The target is a histidine kinase from Phascolarctobacterium, or perhaps one domain of it. The site poses a mixed problem. Its strands offer a nonpolar patch, L61, P62 and A80, edged by the polar Q59 and Q78. Beside it, a loop carries P81, Q82 and V83, and a helix presents M153 and a large aromatic, W157. Lysines such as K88 and K113 add positive charge around the rim. A binder has to cover the greasy surface while satisfying the polar groups among it.

Target sequence: MTEKVKETKVLDMEQKRADKIDKMQQFLTDNKIDCFDVQKIEDERHTTIFRSRMEVKGQILPMAVLMDDSVYIILQVQIAPQVIPEAKLPELAAAINNMNNNVRPFKFTVSEKGDFMLNACITAENNTFNPVLLNAIIGEALKFLEAQYSNIMEAIWKK

The starting design is an 89-residue minibinder.

Starting design: MSEEEREAKEFPAEFLEQVEFALSYFKQAFKNFPGNPEAREWAAEKLKRYAEAVKNADPEVREAFYDLVEKASEGVEGIRELYEELRKQ

Predicted structure:
Amino acid sequence: MTEKVKETKVLDMEQKRADKIDKMQQFLTDNKIDCFDVQKIEDERHTTIFRSRMEVKGQILPMAVLMDDSVYIILQVQIAPQVIPEAKLPELAAAINNMNNNVRPFKFTVSEKGDFMLNACITAENNTFNPVLLNAIIGEALKFLEAQYSNIMEAIWKK
Amino acid sequence: MSEEEREAKEFPAEFLEQVEFALSYFKQAFKNFPGNPEAREWAAEKLKRYAEAVKNADPEVREAFYDLVEKASEGVEGIRELYEELRKQ
Repeated sequence: MTEKVKETKVLDMEQKRADKIDKMQQFLTDNKIDCFDVQKIEDERHTTIFRSRMEVKGQILPMAVLMDDSVYIILQVQIAPQVIPEAKLPELAAAINNMNNNVRPFKFTVSEKGDFMLNACITAENNTFNPVLLNAIIGEALKFLEAQYSNIMEAIWKK
Repeated sequence: MSEEEREAKEFPAEFLEQVEFALSYFKQAFKNFPGNPEAREWAAEKLKRYAEAVKNADPEVREAFYDLVEKASEGVEGIRELYEELRKQ
């Protein structure tokens, strides 16, 4: 029983990952979207990364969608590299918290490496991943950043 | 080993994408906030870390790095000064 249960769980996780990836690839094909570069990582959760870009006010921002053995799909957009080391990090954190209070589908963070990030986490169980929802969240992120990019740059650089 | 050095050795394509992103970001910062000395200091520090990271990377990665910095220096004086400083090392 224990051995059979472990084997069944591994197959289920592989199917959950494959289902998300297949649905994403089918969505991209059906909509003639060819701007994603796909990379498979040899890691514990068998991560697949769909890499693309988001253009905001003439700036090209790296974007990634991460899918793995879990039920999670992670969207990441890099908005700015590390802020200055002796910078206004505490003040930037306050501005980030304020922005986070005004959005629902995604949140802003400064990563451990110091990158200013937009992140979203979508859950999908029982083959329920909906790439149309992911695409809508990407669209909301773009609209928010189009409206806020100048304010973000001012928070980082203006005295 | 720094995170940048590990990336340049193990994930060179991702490393170069991050360099390109950082350079594009600095161009926007220099154009939009030309009187901000902190932007130049941050760019110099970040580029120096990248330059150190590529010293022990494959020669192709190192050449690509300097090609990206040189291309970014076109028309942006602040980046040109940084490029010339990096080349002296």

Its helix 2 does much of the work. The binder's F21 covers target residues L61, P62, Q78, A80 and P81, while its Y25 packs against A80, P81, M153 and W157 and also hydrogen-bonds to W157. From helix 3, the binder's A39 and W42 reach W157. Structures and binding effects here are all computed estimates, and only experiments could confirm them.

Each round below starts from the best design so far.

Round 1: E17F + F21D

Both changes fall in the binder's helix 2. Together they are predicted to weaken binding greatly, so the starting design remains the best so far. E17 has no steady contact with the target, but F21 covers the patch formed by L61, P62, Q78, A80 and P81. With the changes in place, the model finds no dependable placement for the binder. A likely reason is that D21 puts a small, charged group where a large nonpolar ring had been.

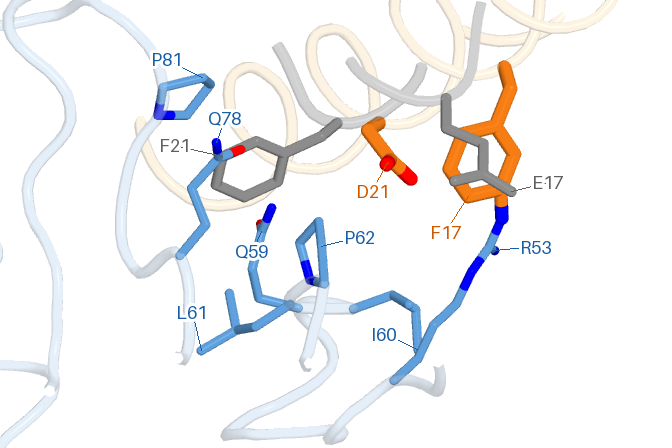
Close-up of E17F and F21D, with the old side chains gray, the new ones orange, and target residues R53, Q59, I60, L61, P62, Q78 and P81 blue. Dashes in these pictures mark polar contacts in a single prediction; a bond that most other predictions lack is treated as absent in the text.

Round 2: E38I + A39W

These neighbors sit in the binder's helix 3, facing the target's W157. Predicted binding is greatly reduced, and the starting design is kept. Before the changes, E38 only grazes W157 while the small A39 packs against it. Afterward the predicted complex is too uncertain to assign contacts. Tryptophan is far larger than alanine, so W39 may be too bulky for this spot, though I38 arrives at the same time and could share the blame.

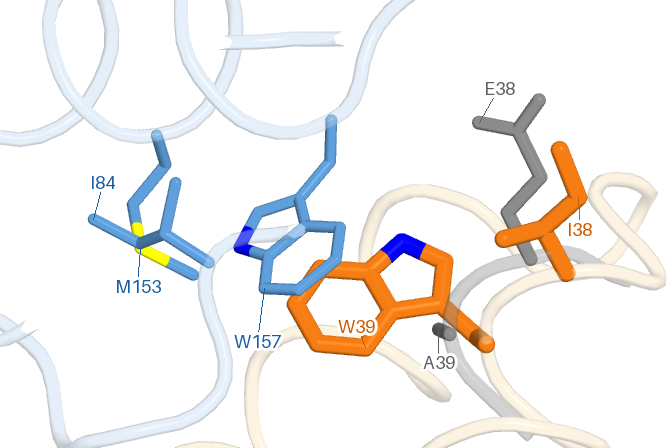
Close-up of E38I and A39W with target residues I84, M153 and W157.

Round 3: A39V + K46M

Again both changes are in helix 3. This pair is predicted to improve binding, and it becomes the best design so far. V39 keeps A39's packing on the target's W157, and the binder's E38 now packs there too. K46 had a faint contact with Q82; M46 has an equally faint one with V83. Some contacts disappear, A29 with W157 and W42 with I84. Valine's slightly larger nonpolar side chain plausibly suits W157, but the two changes are not separated.

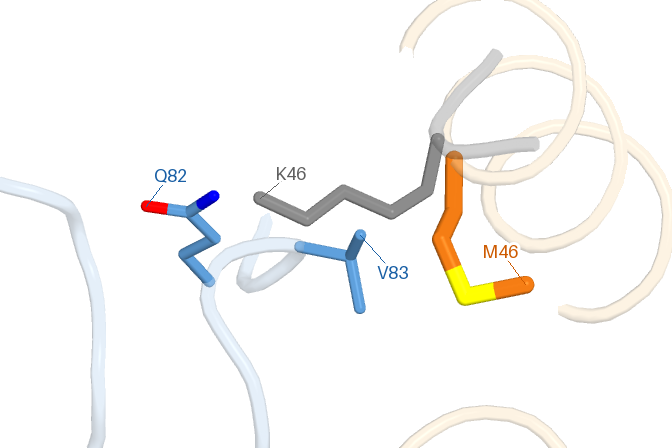
Close-up of K46M with target residues Q82 and V83.

Round 4: Y25E + A29M

In helix 2, an aromatic gives way to an acid and a small residue to a longer one. The pair is predicted to impair binding, so the round 3 design stands. Y25 packs on the target's A80, P81, M153 and W157 and hydrogen-bonds to W157. E25 instead hydrogen-bonds to Q59 and Y149, keeping only the packing on P81. M29 does gain contact with M153 and W157, which A29 merely grazes, but the binder's F26 loses V83 and W157. The likeliest cost is the loss of Y25's broad nonpolar surface.

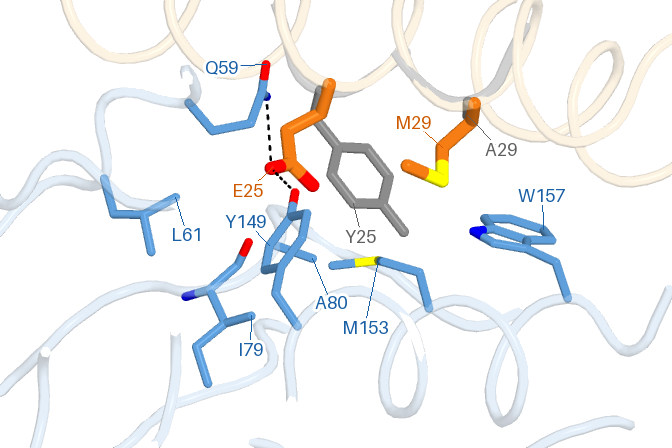
Close-up of Y25E and A29M with target residues Q59, L61, I79, A80, Y149, M153 and W157.

Round 5: Q18L + A29L

Helix 2 is changed at two positions, one polar and one small. Predicted binding is reduced, and the round 3 design is retained. Q18 hydrogen-bonds to the target's Q78; L18, whose side chain cannot form such a bond, has only a slight contact with P81. L29 packs on W157, and the binder's E20 gains a salt bridge with R53. Against that, F21 loses L61 and A22 loses P81. The missing polar partner for Q78 probably contributes to the result.

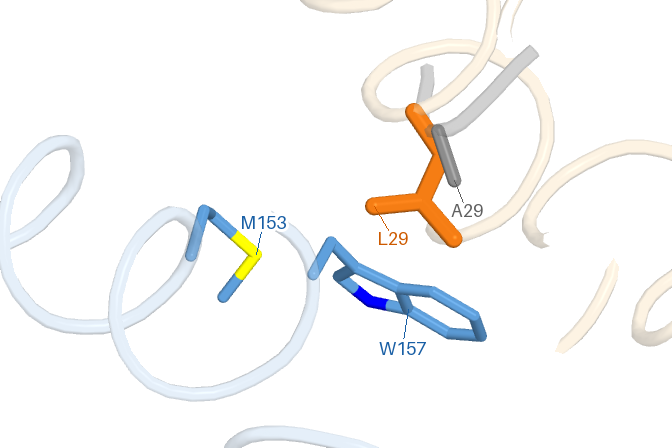
Close-up of A29L with target residues M153 and W157.

Round 6: E38W + V39W

Here two adjacent helix 3 residues both become tryptophan. The result is predicted to weaken binding by a wide margin, leaving the best design so far unchanged. In that design, E38 forms salt bridges with the target's K88 and K159 and packs on W157, which V39 also contacts. The double change leaves no trustworthy arrangement of the two proteins. W38 gives up the negative charge that pairs with the lysines, and two large rings side by side may also be hard to fit.

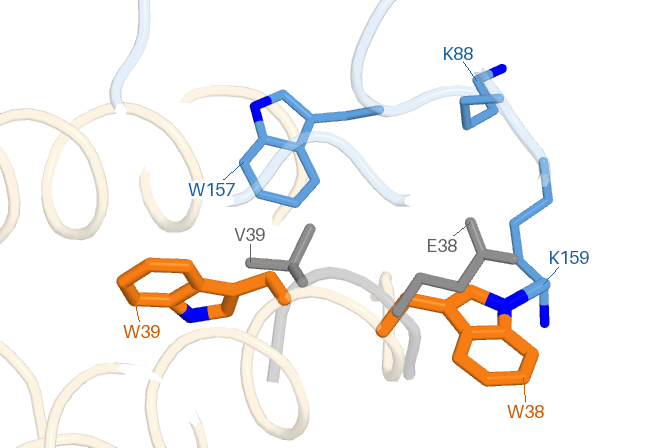
Close-up of E38W and V39W with target residues K88, W157 and K159.

Round 7: E14K + F21M

Both positions lie in helix 2. Predicted binding is much reduced, so the round 3 design carries on. E14 makes only a glancing contact with the target's R51, whereas F21 spans L61, P62, Q78, A80 and P81. Once again the model cannot place the binder with confidence. Methionine is nonpolar, as phenylalanine is, but it lacks the ring, which may be what this patch needs. The charge reversal at position 14 could also play a part.

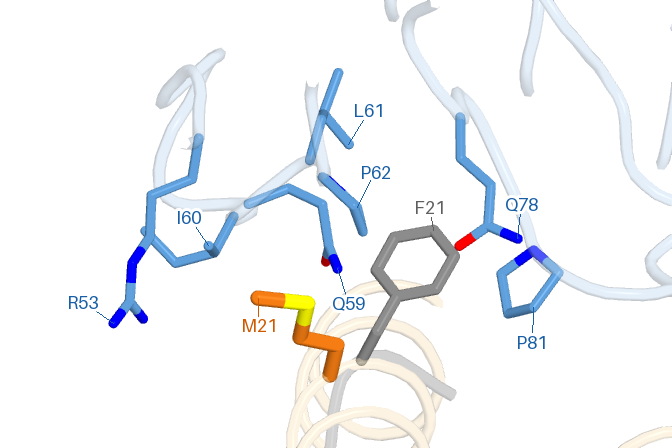
Close-up of F21M with target residues R53, Q59, I60, L61, P62, Q78 and P81.

Round 8: E20M + A22P

This round puts a proline within helix 2, along with a methionine two positions earlier. Together the changes are predicted to impair binding, and the round 3 design stays in place. P22 still packs on the target's P81, just as A22 does, while E20's slight contact with R53 is gone. The binder's Q18 also loses its hydrogen bond to Q78. Since proline tends to disturb helices, the harm may come through the binder's own backbone and not through position 22's contact.

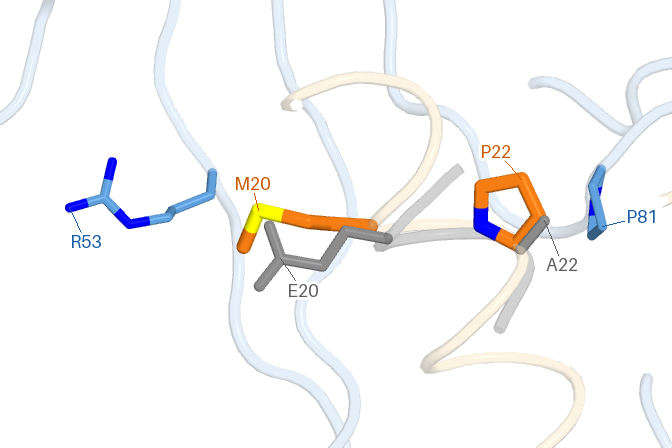
Close-up of E20M and A22P with target residues R53 and P81.

Round 9: E4Q + F21L

A helix 1 acid becomes its neutral counterpart, and F21 is replaced by a smaller nonpolar residue. Binding is predicted to weaken greatly, so the best design so far does not change. Q4 touches the target's Q82 as lightly as E4 did. L21 packs only on I60 and P62, a smaller footprint than F21's. The binder's Y25 picks up Q59, L61 and the backbone of Q78, but loses M153, and Q18 no longer bonds to Q78. Leucine appears too small to replace the aromatic ring.

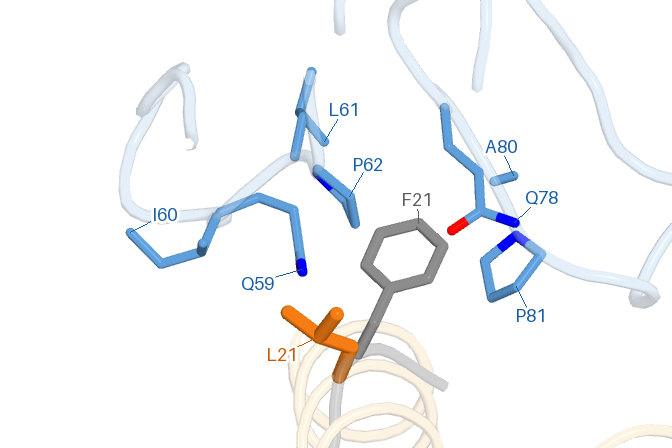
Close-up of F21L with target residues Q59, I60, L61, P62, Q78, A80 and P81.

Round 10: F21L + E38R

F21L returns, now beside a charge reversal in helix 3. Predicted binding falls far below that of the round 3 design, which is kept. L21 packs on the target's P62 alone. R38 gives up E38's salt bridges with K88 and K159, forms a new one with E91, hydrogen-bonds to the backbone of I156 and K158, and still packs on W157. These new polar contacts evidently do not make up for the losses, of which the shrunken F21 contact is a likely part.

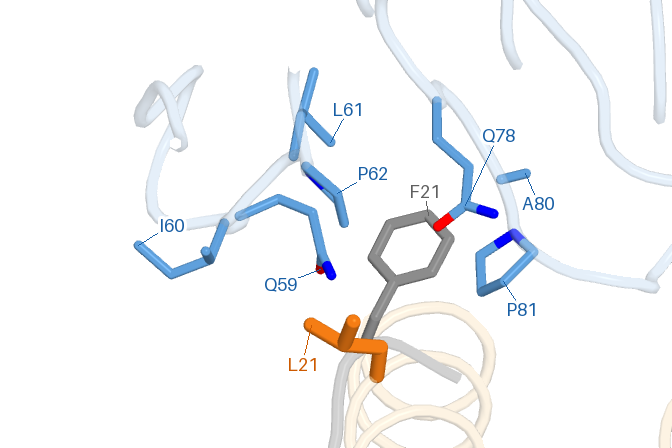
Close-up of F21L with target residues Q59, I60, L61, P62, Q78, A80 and P81.

Round 11: Y25K + A29G

Helix 2 receives a positive charge at position 25 and loses a methyl group at position 29. The pair is predicted to weaken binding severely, and the round 3 design remains the reference. Y25's packing on the target's A80, P81, M153 and W157, and its hydrogen bond to W157, cannot be traced into a new arrangement, because no reliable one is predicted. A charged, flexible lysine is a poor substitute for an aromatic ring on this largely nonpolar surface. G29 may add to the trouble, since glycine loosens helices.

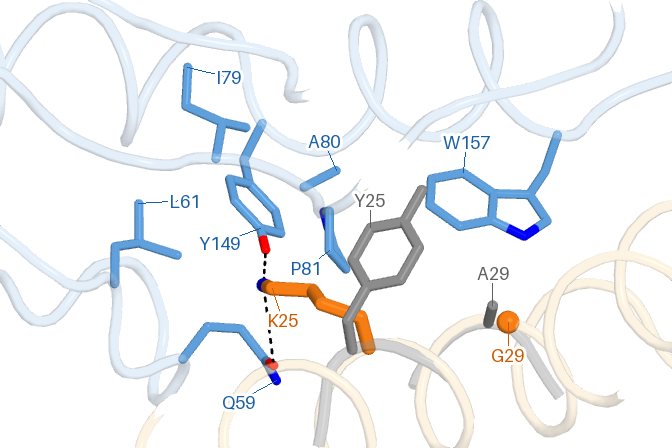
Close-up of Y25K and A29G with target residues Q59, L61, I79, A80, P81, Y149 and W157.

Round 12: F26M + K48Q

One change is in helix 2, the other in helix 3. Predicted binding is improved by a large margin, and this becomes the best design so far. F26 packs on the target's V83 and W157, but M26 has no steady contact, and position 48 has none before or after. Elsewhere, the binder's E4 gains a salt bridge with K113, and W42 gains hydrogen bonds to the backbone of P81 and Q82. E38 loses K159 but keeps K88. The direct contacts do not explain so large a gain, and the two changes cannot be told apart.

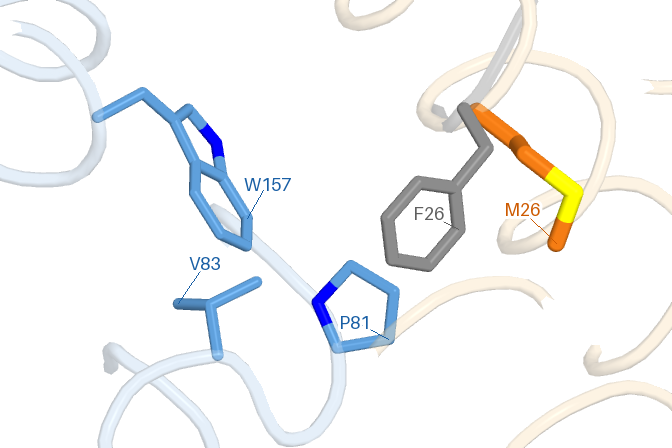
Close-up of F26M with target residues P81, V83 and W157.

Round 13: A29Y + N32Y

Two tyrosines enter helix 2. They are predicted to impair binding, so the round 12 design is kept. Y29 packs on the target's M153 and W157, which A29 only grazes, while Y32 loses even N32's slight contact with M153. Nearby, the binder's F21 trades L61 for R53 and I60, and both Q18's hydrogen bond to Q78 and E4's to Q82 vanish. Bulk at position 29 seems to buy local packing at the expense of contacts elsewhere.

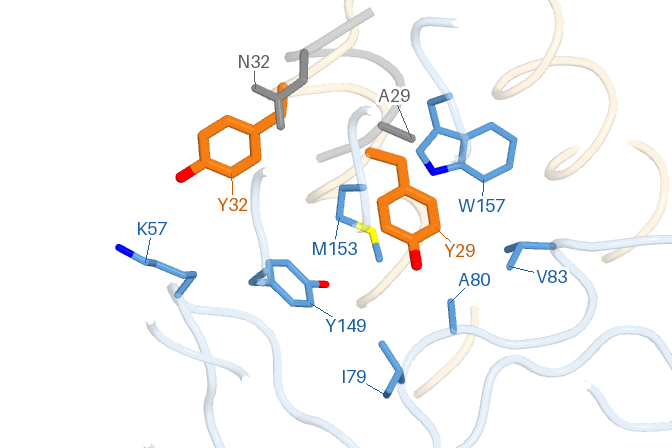
Close-up of A29Y and N32Y with target residues K57, I79, A80, V83, Y149, M153 and W157.

Round 14: E14D + W42H

A conservative change in helix 2 joins a substantial one in helix 3. Predicted binding is greatly reduced, and the round 12 design holds its place. W42 hydrogen-bonds to the backbone of the target's P81 and Q82 and packs on V83 and W157. H42 packs on V83, P85 and W157 but makes neither hydrogen bond. The whole binder shifts: E4 loses Q82 and K113, and E38 loses K88. The smaller, more polar histidine probably anchors this region less well, while D14 makes only a faint contact with R51.

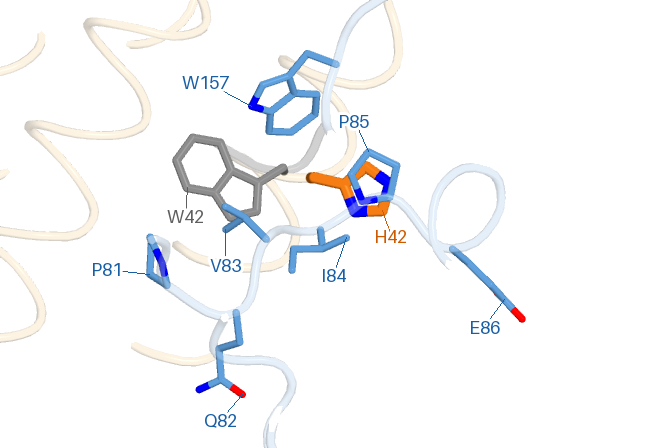
Close-up of W42H with target residues P81, Q82, V83, I84, P85, E86 and W157.

Round 15: F21Q + Y25F

Both main aromatics of helix 2 change at once. The pair is predicted to weaken binding, and the round 12 design continues. Q21 retains only P62 from F21's set of target contacts. F25 keeps all of Y25's packing, on A80, P81, V83, M153 and W157, and adds Q59, but without tyrosine's hydroxyl it loses the hydrogen bond to W157. The polar Q21 is the likelier weak point, although the lost bond may matter too.

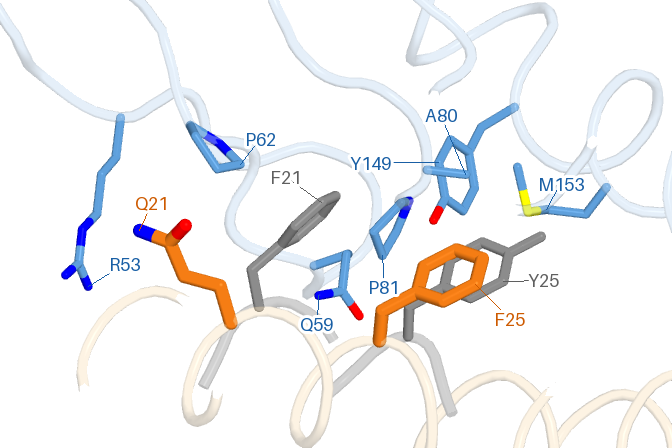
Close-up of F21Q and Y25F with target residues R53, Q59, P62, A80, P81, Y149 and M153.

Round 16: E14R + R49F

A helix 2 acid becomes basic, and a helix 3 arginine becomes aromatic. Predicted binding is essentially unchanged, so the round 12 design is not replaced. R14 packs on the target's R51 despite their like charges. R49's hydrogen bond to Q82 gives way to packing by F49 on the same residue. The binder's M46 gains P81, while E4 loses its hydrogen bond to Q82. Gains and losses may simply offset each other.

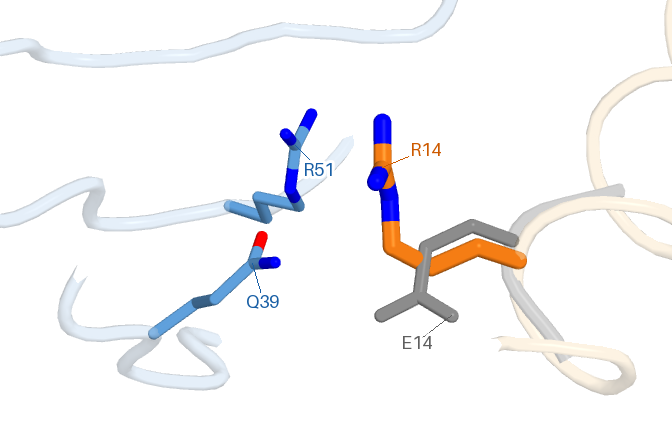
Close-up of E14R with target residues Q39 and R51.

Round 17: F21H + M46I

Position 21 receives a smaller, more polar ring, and position 46 a branched nonpolar residue. Together they are predicted to weaken binding by a wide margin, and the round 12 design is still the best so far. H21 keeps the target's L61, P62, Q78 and P81, loses A80, and adds hydrogen bonds to Q78 and the backbone of I79. I46 holds Q82 and gains P81. The contact changes alone do not account for so large a drop; histidine's polarity against a nonpolar patch is one possible reason.

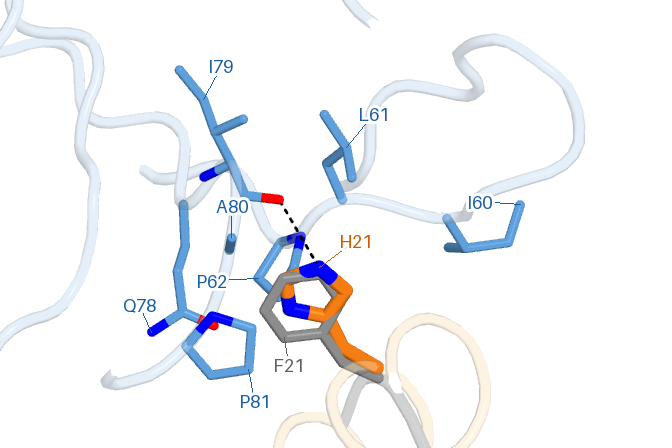
Close-up of F21H with target residues I60, L61, P62, Q78, I79, A80 and P81.

The overall best design

The best design overall is the one from round 12, which combines A39V, K46M, F26M and K48Q. It is predicted to bind far more strongly than the starting design.

Final design: MSEEEREAKEFPAEFLEQVEFALSYMKQAFKNFPGNPEVREWAAEMLQRYAEAVKNADPEVREAFYDLVEKASEGVEGIRELYEELRKQ

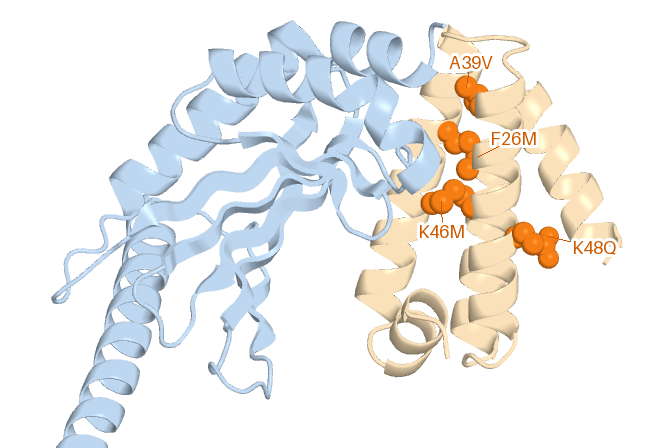
The whole final complex, with the target pale blue, the binder pale orange, and the side chains that differ from the start shown as orange spheres.

What this target wants from a binder

The predictions favor a large nonpolar aromatic at position 21, set against the target's L61, P62, Q78, A80 and P81. Aspartate, methionine, leucine, glutamine and histidine all appear there in weaker designs. Each came with a second change, so no single replacement is proven at fault, but the pattern is consistent. Position 25 also favors an aromatic, reaching A80, P81, M153 and W157. Charged replacements there accompany losses, while phenylalanine keeps the packing and remains unresolved because it was tried only alongside F21Q.

Around W157, size matters. Valine at position 39 belongs to an improved pair, whereas tryptophan appears there only in much weaker designs. At position 29, the predictions favor staying with alanine: glycine, leucine, methionine and tyrosine all occur in weaker pairs, even when the larger ones gain contacts. Tryptophan at position 42 looks valuable for joining nonpolar packing with hydrogen bonds to the loop backbone, though its one replacement was not tested alone.

Polar partners belong at the edges. Glutamine at position 18 can bond to Q78, a contact missing from several weaker designs. Acids at positions 4 and 38 suit the lysines K113 and K88. Position 14 appears more tolerant, since arginine there, paired with R49F, left the prediction unchanged.

The changes to avoid first, then, are charge or lost aromatic surface at position 21, charge at position 25, added bulk at positions 29 and 39, and proline within helix 2. The large gain that came with F26M and K48Q adds a caution: counting direct contacts does not always reveal why a design is predicted to bind better.